The target is a reverse transcriptase zinc-binding domain-containing protein from Oryza.

Target sequence: MPPSLLQRLPLPLWPPPAATAAPAASARCPFCSSDEDVEHLFLRYTGVATIWHAFGLDEQQIASLPQLEGVWDIPPPGQPATPRVWHTILLAVMWNIWKRRNNKVFNSVDDPASLVLQRCASDIDLCSHRCKNAESKQQLRNWASYLYVTIS

Starting binder: YWEKIFLKLMRKILKKTIKSNSKKARKKLIKLNKKLEKLFNEIMQLNLDDDDDEDEDGKKKKKKKKKKKKLKKKIEKTIKAIKKELKKI

Backbone model:
């Protein structure tokens, strides 16, 4: 089985294609028909790789994490961030990926990556306005500005 | 700490979402996701409050401590509500 045919076809042929193509109560990703769990949704789905890449992260490193919880241990790339700032940014990213999935599943809406990133930047920017610590405020502001430039 | 609990709840909610095909389960999942959004906002606010442990006078620090304690109780209540709704699905 050539690998290039495999990515376009729902045909890993070890089981009959019907066994992989027709589960009624499917655990499938709403975007790509692969089996879904939180690791696929946040780390390995190719549509999320663009989001991580926009933050300056190595999307292949992200995809190789064995568990989603490992994301907390990845250091901030390029832009300075204290652990508190960085974990706030990561939470905002994951929340907006979650909302993207919810829109697809519950409202049949496909949010493009640029909209997800815009929402991330907006959440981070809002945090910067509410943050009193001068260092954290500036780091959040810098990250939001970086994302807005990257989106444009 | 709270971010890890948030991820665990997402993991559980996703499993229920995948397995649910009924209109009734769908309604419960939508309600669950609204509670999860409330939890997200509460955790984000707590992260911001924890960043202001700068040098401040004692009276302002005391008010901030009381506010943070109230927010932590709110988060615990929201988590409990989410877990309760998960059991119904």
């Amino acid at each position: 089985m050539p690998p290039s045919l495999l990515q376009r076809l729902p045909l890993p042929l070890w089981p009959p294609p019907a066994a992989t193509a027709a589960p009624a109560a499917s655990a499938r990703c709403p975007f790509c028909s692969s089996d879904e769990d939180v690791e696929h949704l946040f780390l390995r789905y190719t549509g999320v790789a663009t989001i991580w890449h926009a933050f300056g992260l190595d999307e292949q490193q992200i995809a190789s994490l064995p568990q989603l919880e490992g994301v907390w241990d990845i250091p901030p790339p390029g832009q300075p961030a204290t652990p508190r700032v960085w974990h706030t940014i990561l939470l905002a990213v994951m929340w907006n990926i979650w909302k993207r999935r919810n829109n697809k599943v519950f409202n049949s809406v496909d949010d493009p990556a640029s909209l997800v990133l815009q929402r991330c930047a907006s959440d981070i920017d809002l945090c910067s306005h509410r943050c009193k610590n001068a260092e954290s405020k500036q780091q959040l502001r810098n990250w939001a500005s970086y994302l807005y430039v990257t989106i444009s | 700490y709270w971010e890890k609990i948030f991820l665990k709840l997402m993991r559980k909610i996703l499993k229920k979402t995948i397995k649910s095909n009924s209109k009734k389960a769908r309604k419960k999942l939508i309600k669950l996701n609204k509670k999860l959004e409330k939890l997200f906002n509460e955790i984000m606010q707590l992260n911001l409050d924890d960043d202001d442990d700068e040098d401040e006078d004692g009276k302002k620090k005391k008010k901030k401590k009381k506010k943070k304690k109230k927010l932590k109780k709110k988060i615990e209540k929201t988590i409990k509500a989410i877990k309760k709704e998960l059991k119904k699905i």

All structures and effects on binding described here are a model's computed estimates, and none has been measured.

The first design carries E85K and is predicted to perform on par with its parent, the starting binder. Position 85 lies in the binder's third helix, where neither glutamate nor lysine makes steady contact with the target. That probably explains why a charge reversal matters so little, and the replacement is not kept.

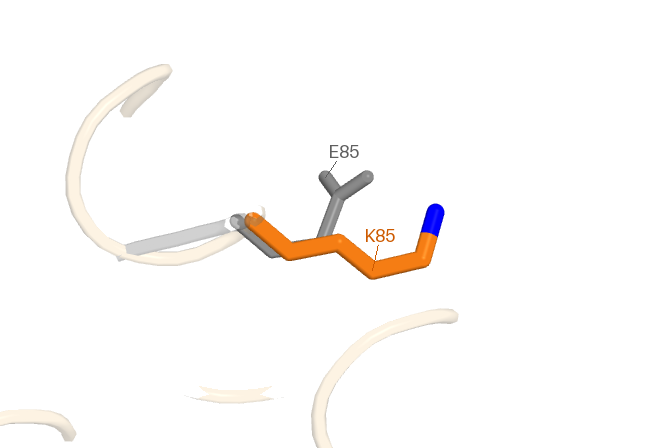
E85K is shown with the old side chain in gray and the new one in orange; target residues, blue in these close-ups, are too distant to appear here. Here and below, any dashes link polar atoms that lie close in one sampled model; the text counts only contacts that most of the models share.

Swapping in F40L is expected to make the binder stronger. In the second helix, phenylalanine rests against target L91, A92 and W95. Leucine keeps L91 and W95, while binder M44 picks up A92 and binder E3 reaches L91. A smaller side chain that is still hydrophobic may let the neighboring residues settle more closely against this patch. This design becomes the parent.

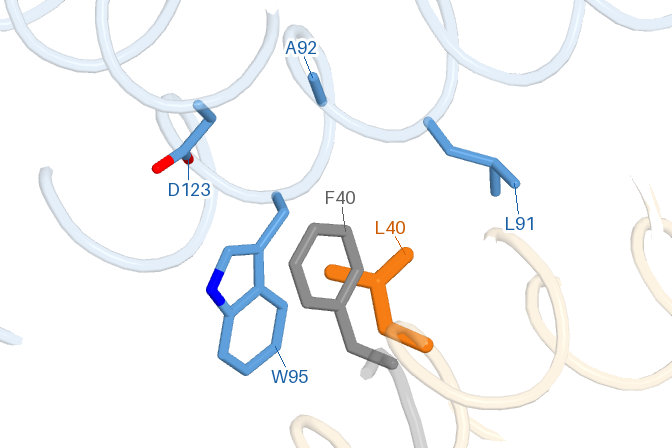
F40L is shown with target L91, A92, W95 and D123.

Together, E3L, L14V and T17W weaken the predicted interaction. All lie in the first helix. L3 adds contact with target H87, and W17 spreads over target W14, W98, N102 and F106. Valine at 14, however, holds only target V38 and W98, whereas leucine also reaches E36, D37 and R101. Binder I13 and L36 lose W98 as well. The shorter valine or crowding by the tryptophan could be responsible, and the parent stays.

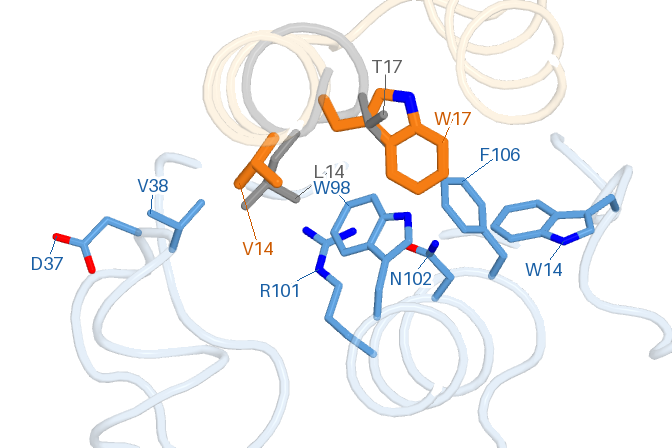
L14V and T17W are shown with target W14, D37, V38, W98, R101, N102 and F106.

For the design with E3L, E37P and Q45H, computed affinity is lower than the parent's. L3 again adds target H87 to its contacts with W72 and L91. In the second helix, P37 still touches target W95, but proline lacks the amide hydrogen that a helical hydrogen bond needs. H45 gives up the glutamine's hydrogen bond to target R130. Helix strain and the missing bond are both plausible costs, and the design is dropped.

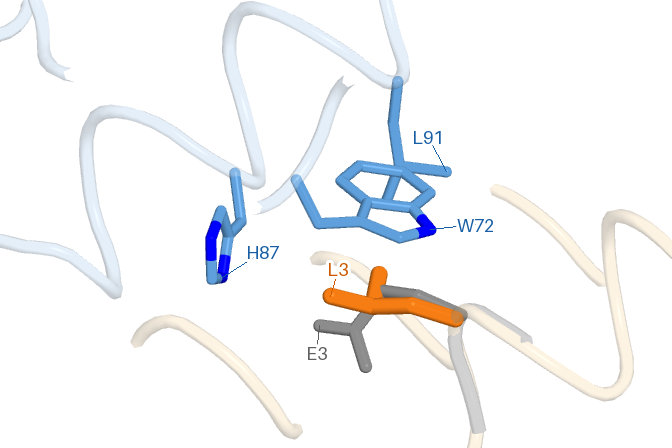
E3L is shown with target W72, H87 and L91.

If we introduce N21D, I30D and K34L, predicted binding holds steady. The loop residue at 21 loses its contact with target A24, while positions 30 and 34 in the second helix have no lasting target contact before or after. These positions appear peripheral, and the parent is retained.

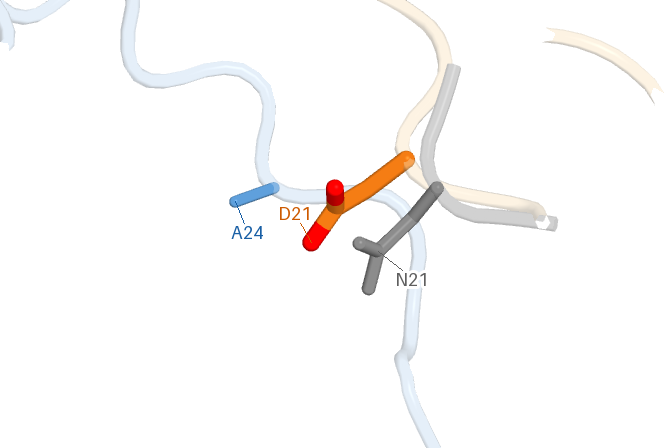
N21D is shown with target A24.

Given L7V, M44Q and L48I, the design is expected to surpass the parent. In the first helix, V7 keeps target L68, E69 and W72 but no longer reaches M94. In the second, Q44 retains target T88 and L91, trades A92 for C127, and forms a hydrogen bond to the T88 backbone that methionine cannot supply. I48 adds target T88 and R130 to the leucine's contacts with C127 and C131. The end of this helix seems better anchored, although the gain belongs to the group. All three replacements pass into the new parent.

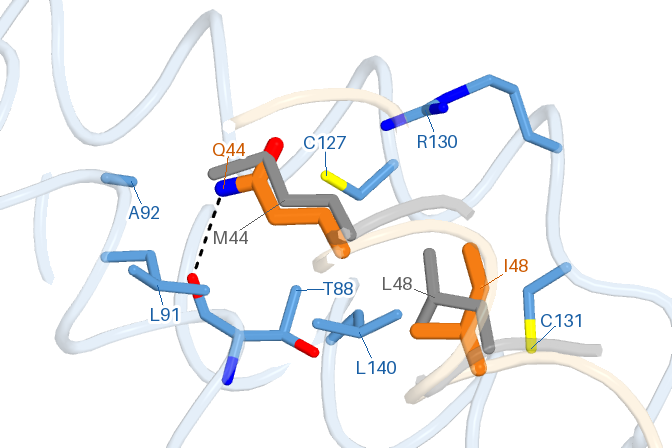
M44Q and L48I are shown with target T88, L91, A92, C127, R130, C131 and L140.

Against the target, the R26E design is predicted to perform worse than the parent. Glutamate, early in the second helix, keeps the arginine's contact with target F106 and gains a salt bridge to target R101. Yet the binder shifts: its M10 leaves target F42, and its N33 and L36 lose their hold on target W98. The new charge pair may favor a position that fits less well overall, so arginine stays.

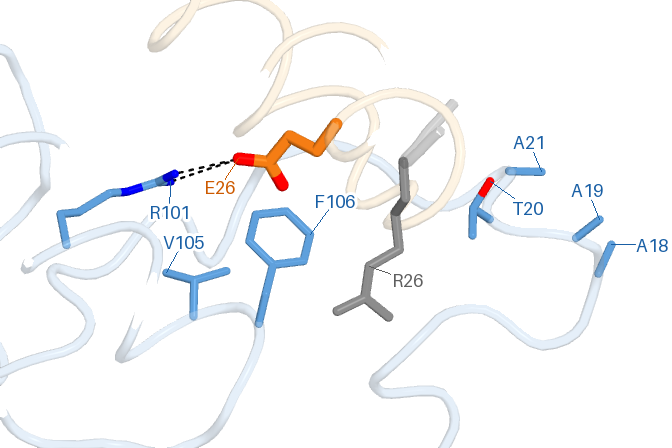
R26E is shown with target A18, A19, T20, A21, R101, V105 and F106.

Swapping in K4Y, N41D and D55K should, by prediction, leave an equally good binder. In the first helix, Y4 lies against target E69 and W72, which lysine only grazes. D41 in the second helix gains a backbone hydrogen bond to target R130, and loop position 55 stays clear of the target. The added contacts bring no evident benefit, and the parent is unchanged.

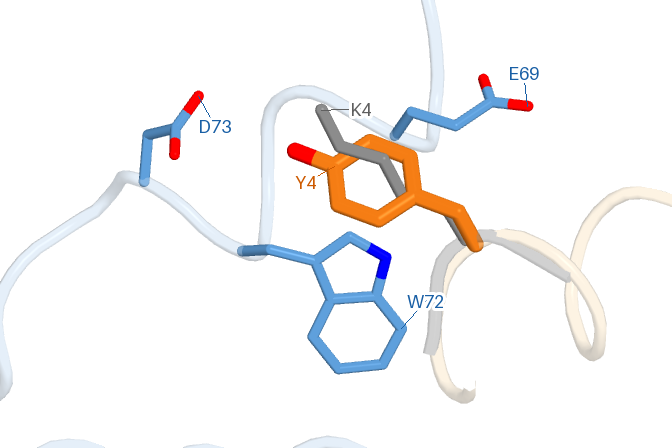
K4Y is shown with target E69, W72 and D73.

The combination of K4Y, I18H and Q45L weakens the modelled interaction. Y4 makes the same contacts as before. At the end of the first helix, where isoleucine touches only target A27, H18 adds hydrogen bonds to target E36 and the S26 backbone. L45 leans on target R130 and C131 but cannot keep the hydrogen bond to R130. The binder also shifts, parting its M10 from target F42 and its N33 from target W98. These losses may outweigh the new bonds, and the design is set aside.

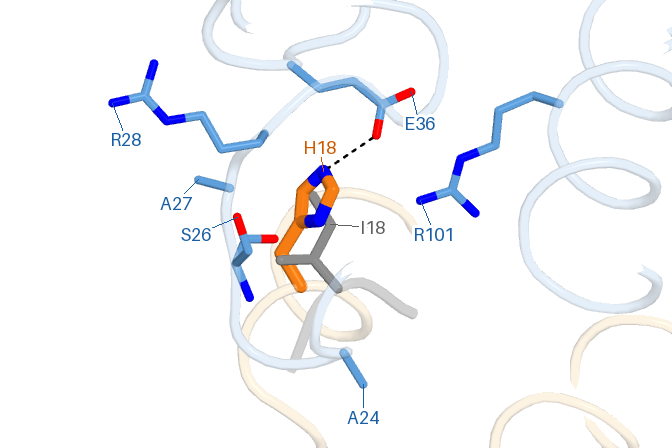
I18H is shown with target A24, S26, A27, R28, E36 and R101.

With Q44L alone, computed affinity falls below the parent's. Leucine still touches target T88 and L91, but it loses C127 and the hydrogen bond to the T88 backbone. Nearby, binder I43 loses L91 and binder I48 loses T88. This single replacement suggests that the site rewards a polar tip that can bond to the target's main chain. Glutamine is retained.

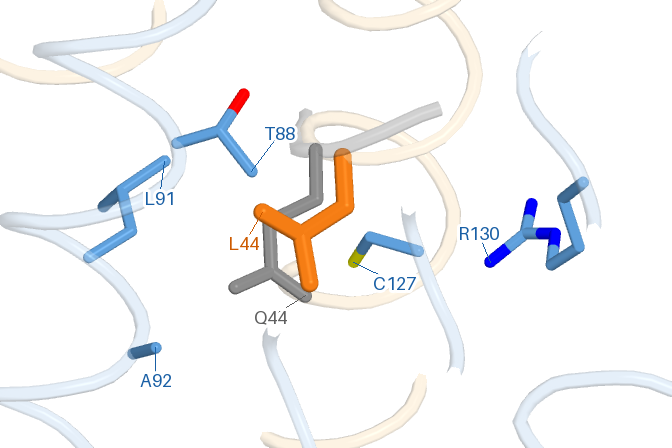
Q44L is shown with target T88, L91, A92, C127 and R130.

If we introduce R26M, Q44M and N47D, predicted binding becomes far looser. M26 still meets target F106, and D47 keeps its backbone hydrogen bond to target R84 while losing the packing against it. M44 abandons target T88, L91 and C127 for H87. The binder shifts, again giving up contacts with target F42 and W98. The result fits a preference for glutamine at 44, though the other replacements may contribute, and none is kept.

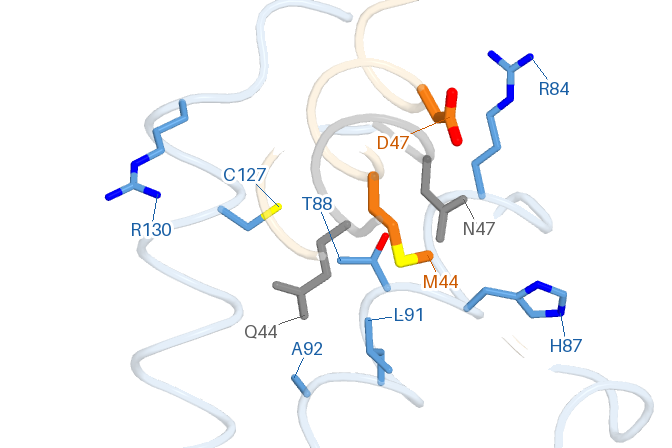
Q44M and N47D are shown with target R84, H87, T88, L91, A92, C127 and R130.

Given E3N, F6W and I30S, the design is expected to fall far short of the parent. E3 touches target W72, H87 and L91 and hydrogen bonds to H87, whereas the shorter N3 retains only W72. One turn along the helix, W6 leaves target L91 for F42, M94, W95 and W98. Position 30 remains out of contact. The binder moves, its M10 losing F42 and its L36 losing W95 and W98, so the bulky indole may be displacing its neighbors. The parent stands.

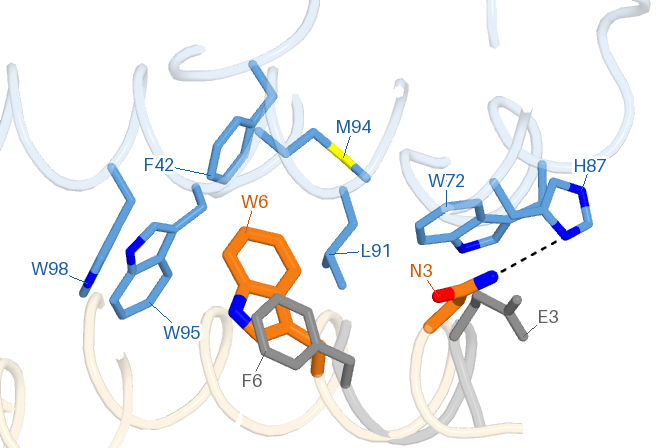
F6W and E3N are shown with target F42, W72, H87, L91, M94, W95 and W98.

The design with M10F, I18H and N47L is predicted to perform on par with the parent. F10 occupies the methionine's place against target F42 and W98, and H18 again hydrogen bonds to target E36. L47 keeps the backbone bond to target R84 but packs against H87 instead. The main contacts survive, which may explain the tolerance and suggests that I18H need not be harmful in itself. With no clear gain, the parent is kept.

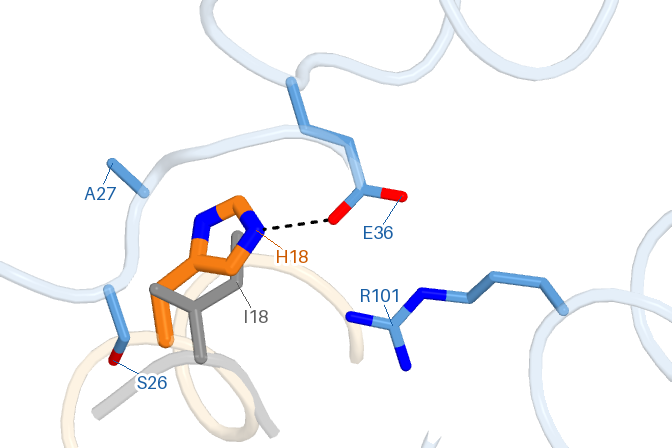
I18H is shown with target S26, A27, E36 and R101.

Swapping in R11H, N33L and D50Y leaves a much weaker binder in the prediction. H11 keeps target V38 but loses the arginine's salt bridges to target E39 and E69. L33 touches target W98 without the asparagine's hydrogen bond. In the loop after the second helix, Y50 forfeits the aspartate's hydrogen bonds to target N133. Each replacement removes a polar link, so their costs cannot be separated, and the design is discarded.

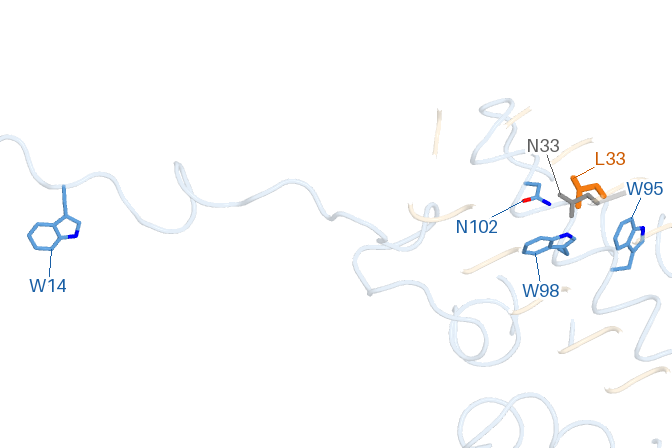
N33L is shown with target W14, W95, W98 and N102.

Together, L14F, E37N and N47G greatly weaken the predicted interaction. F14 keeps the leucine's contacts and adds target L41, while N37 gains a hydrogen bond to target W95. G47 all but loses target R84. Glycine may loosen the end of the second helix, or phenylalanine may crowd its site, but the contacts alone do not account for so large a drop. The parent remains.

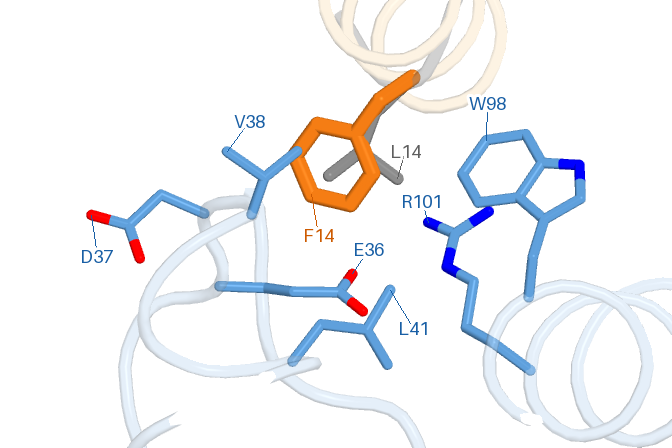
L14F is shown with target E36, D37, V38, L41, W98 and R101.

For R11I, L14M and N21Q, computed affinity is lower than the parent's. I11 retains target V38 but cannot pair with E39 or E69, and binder V7 slips away from target E69 and W72. M14 trades target R101 for L41, while Q21 leaves target A24 and only brushes the surrounding loop. As with R11H, the lost salt bridges are a likely cost, though not an isolated one. These replacements are not kept.

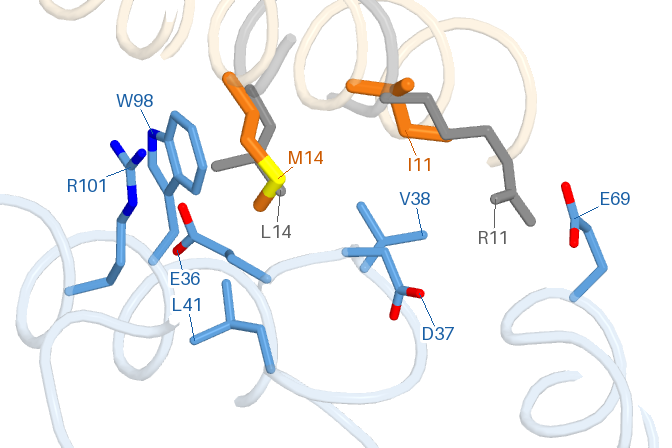
L14M and R11I are shown with target E36, D37, V38, L41, E69, W98 and R101.

The best design overall carries L7V, F40L, M44Q and L48I. It is predicted to bind far better than the starting binder, and its modelled interface is of high confidence.

Final binder: YWEKIFVKLMRKILKKTIKSNSKKARKKLIKLNKKLEKLLNEIQQLNIDDDDDEDEDGKKKKKKKKKKKKLKKKIEKTIKAIKKELKKI

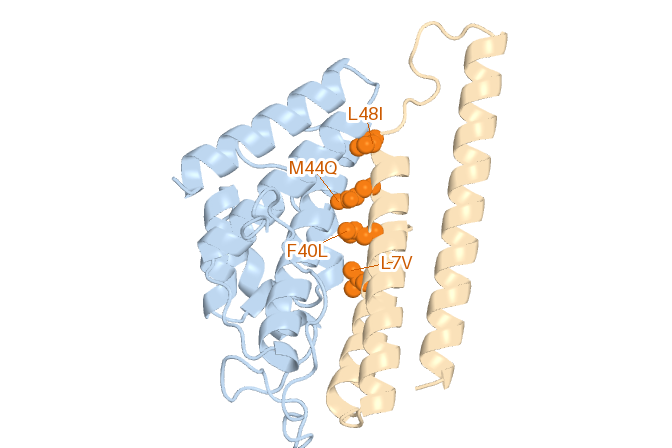
The final complex is shown with the target in pale blue, the binder in pale orange and the side chains that differ from the start as orange spheres.

The predictions favor two helices that cover the target's hydrophobic surface with moderately sized nonpolar side chains. In the first helix, binder F6 meets target L91, V7 meets L68 and W72, M10 meets F42 and W98, and L14 meets V38 and W98. In the second, binder L36 and L40 cover target W95, and I48 sits against target T88, C127 and C131. Leucine is preferred to phenylalanine at 40, while phenylalanine appears acceptable at 10.

Around this core, the predictions favor particular polar partners. Single replacements support glutamine over leucine at binder position 44, beside the target's T88 backbone, and arginine over glutamate at 26, beside F106. Grouped replacements suggest more tentatively that the binder should keep E3 for target H87, R11 for E39 and E69, N33 for W98, Q45 for R130 and D50 for N133.

The predictions disfavor designs that remove these links or pull the binder off target F42 and W98, even when new contacts appear. Tryptophan at binder position 6 or 17, proline at 37, glycine at 47 and substitutes for L14 also merit caution, although each is tested only alongside other replacements.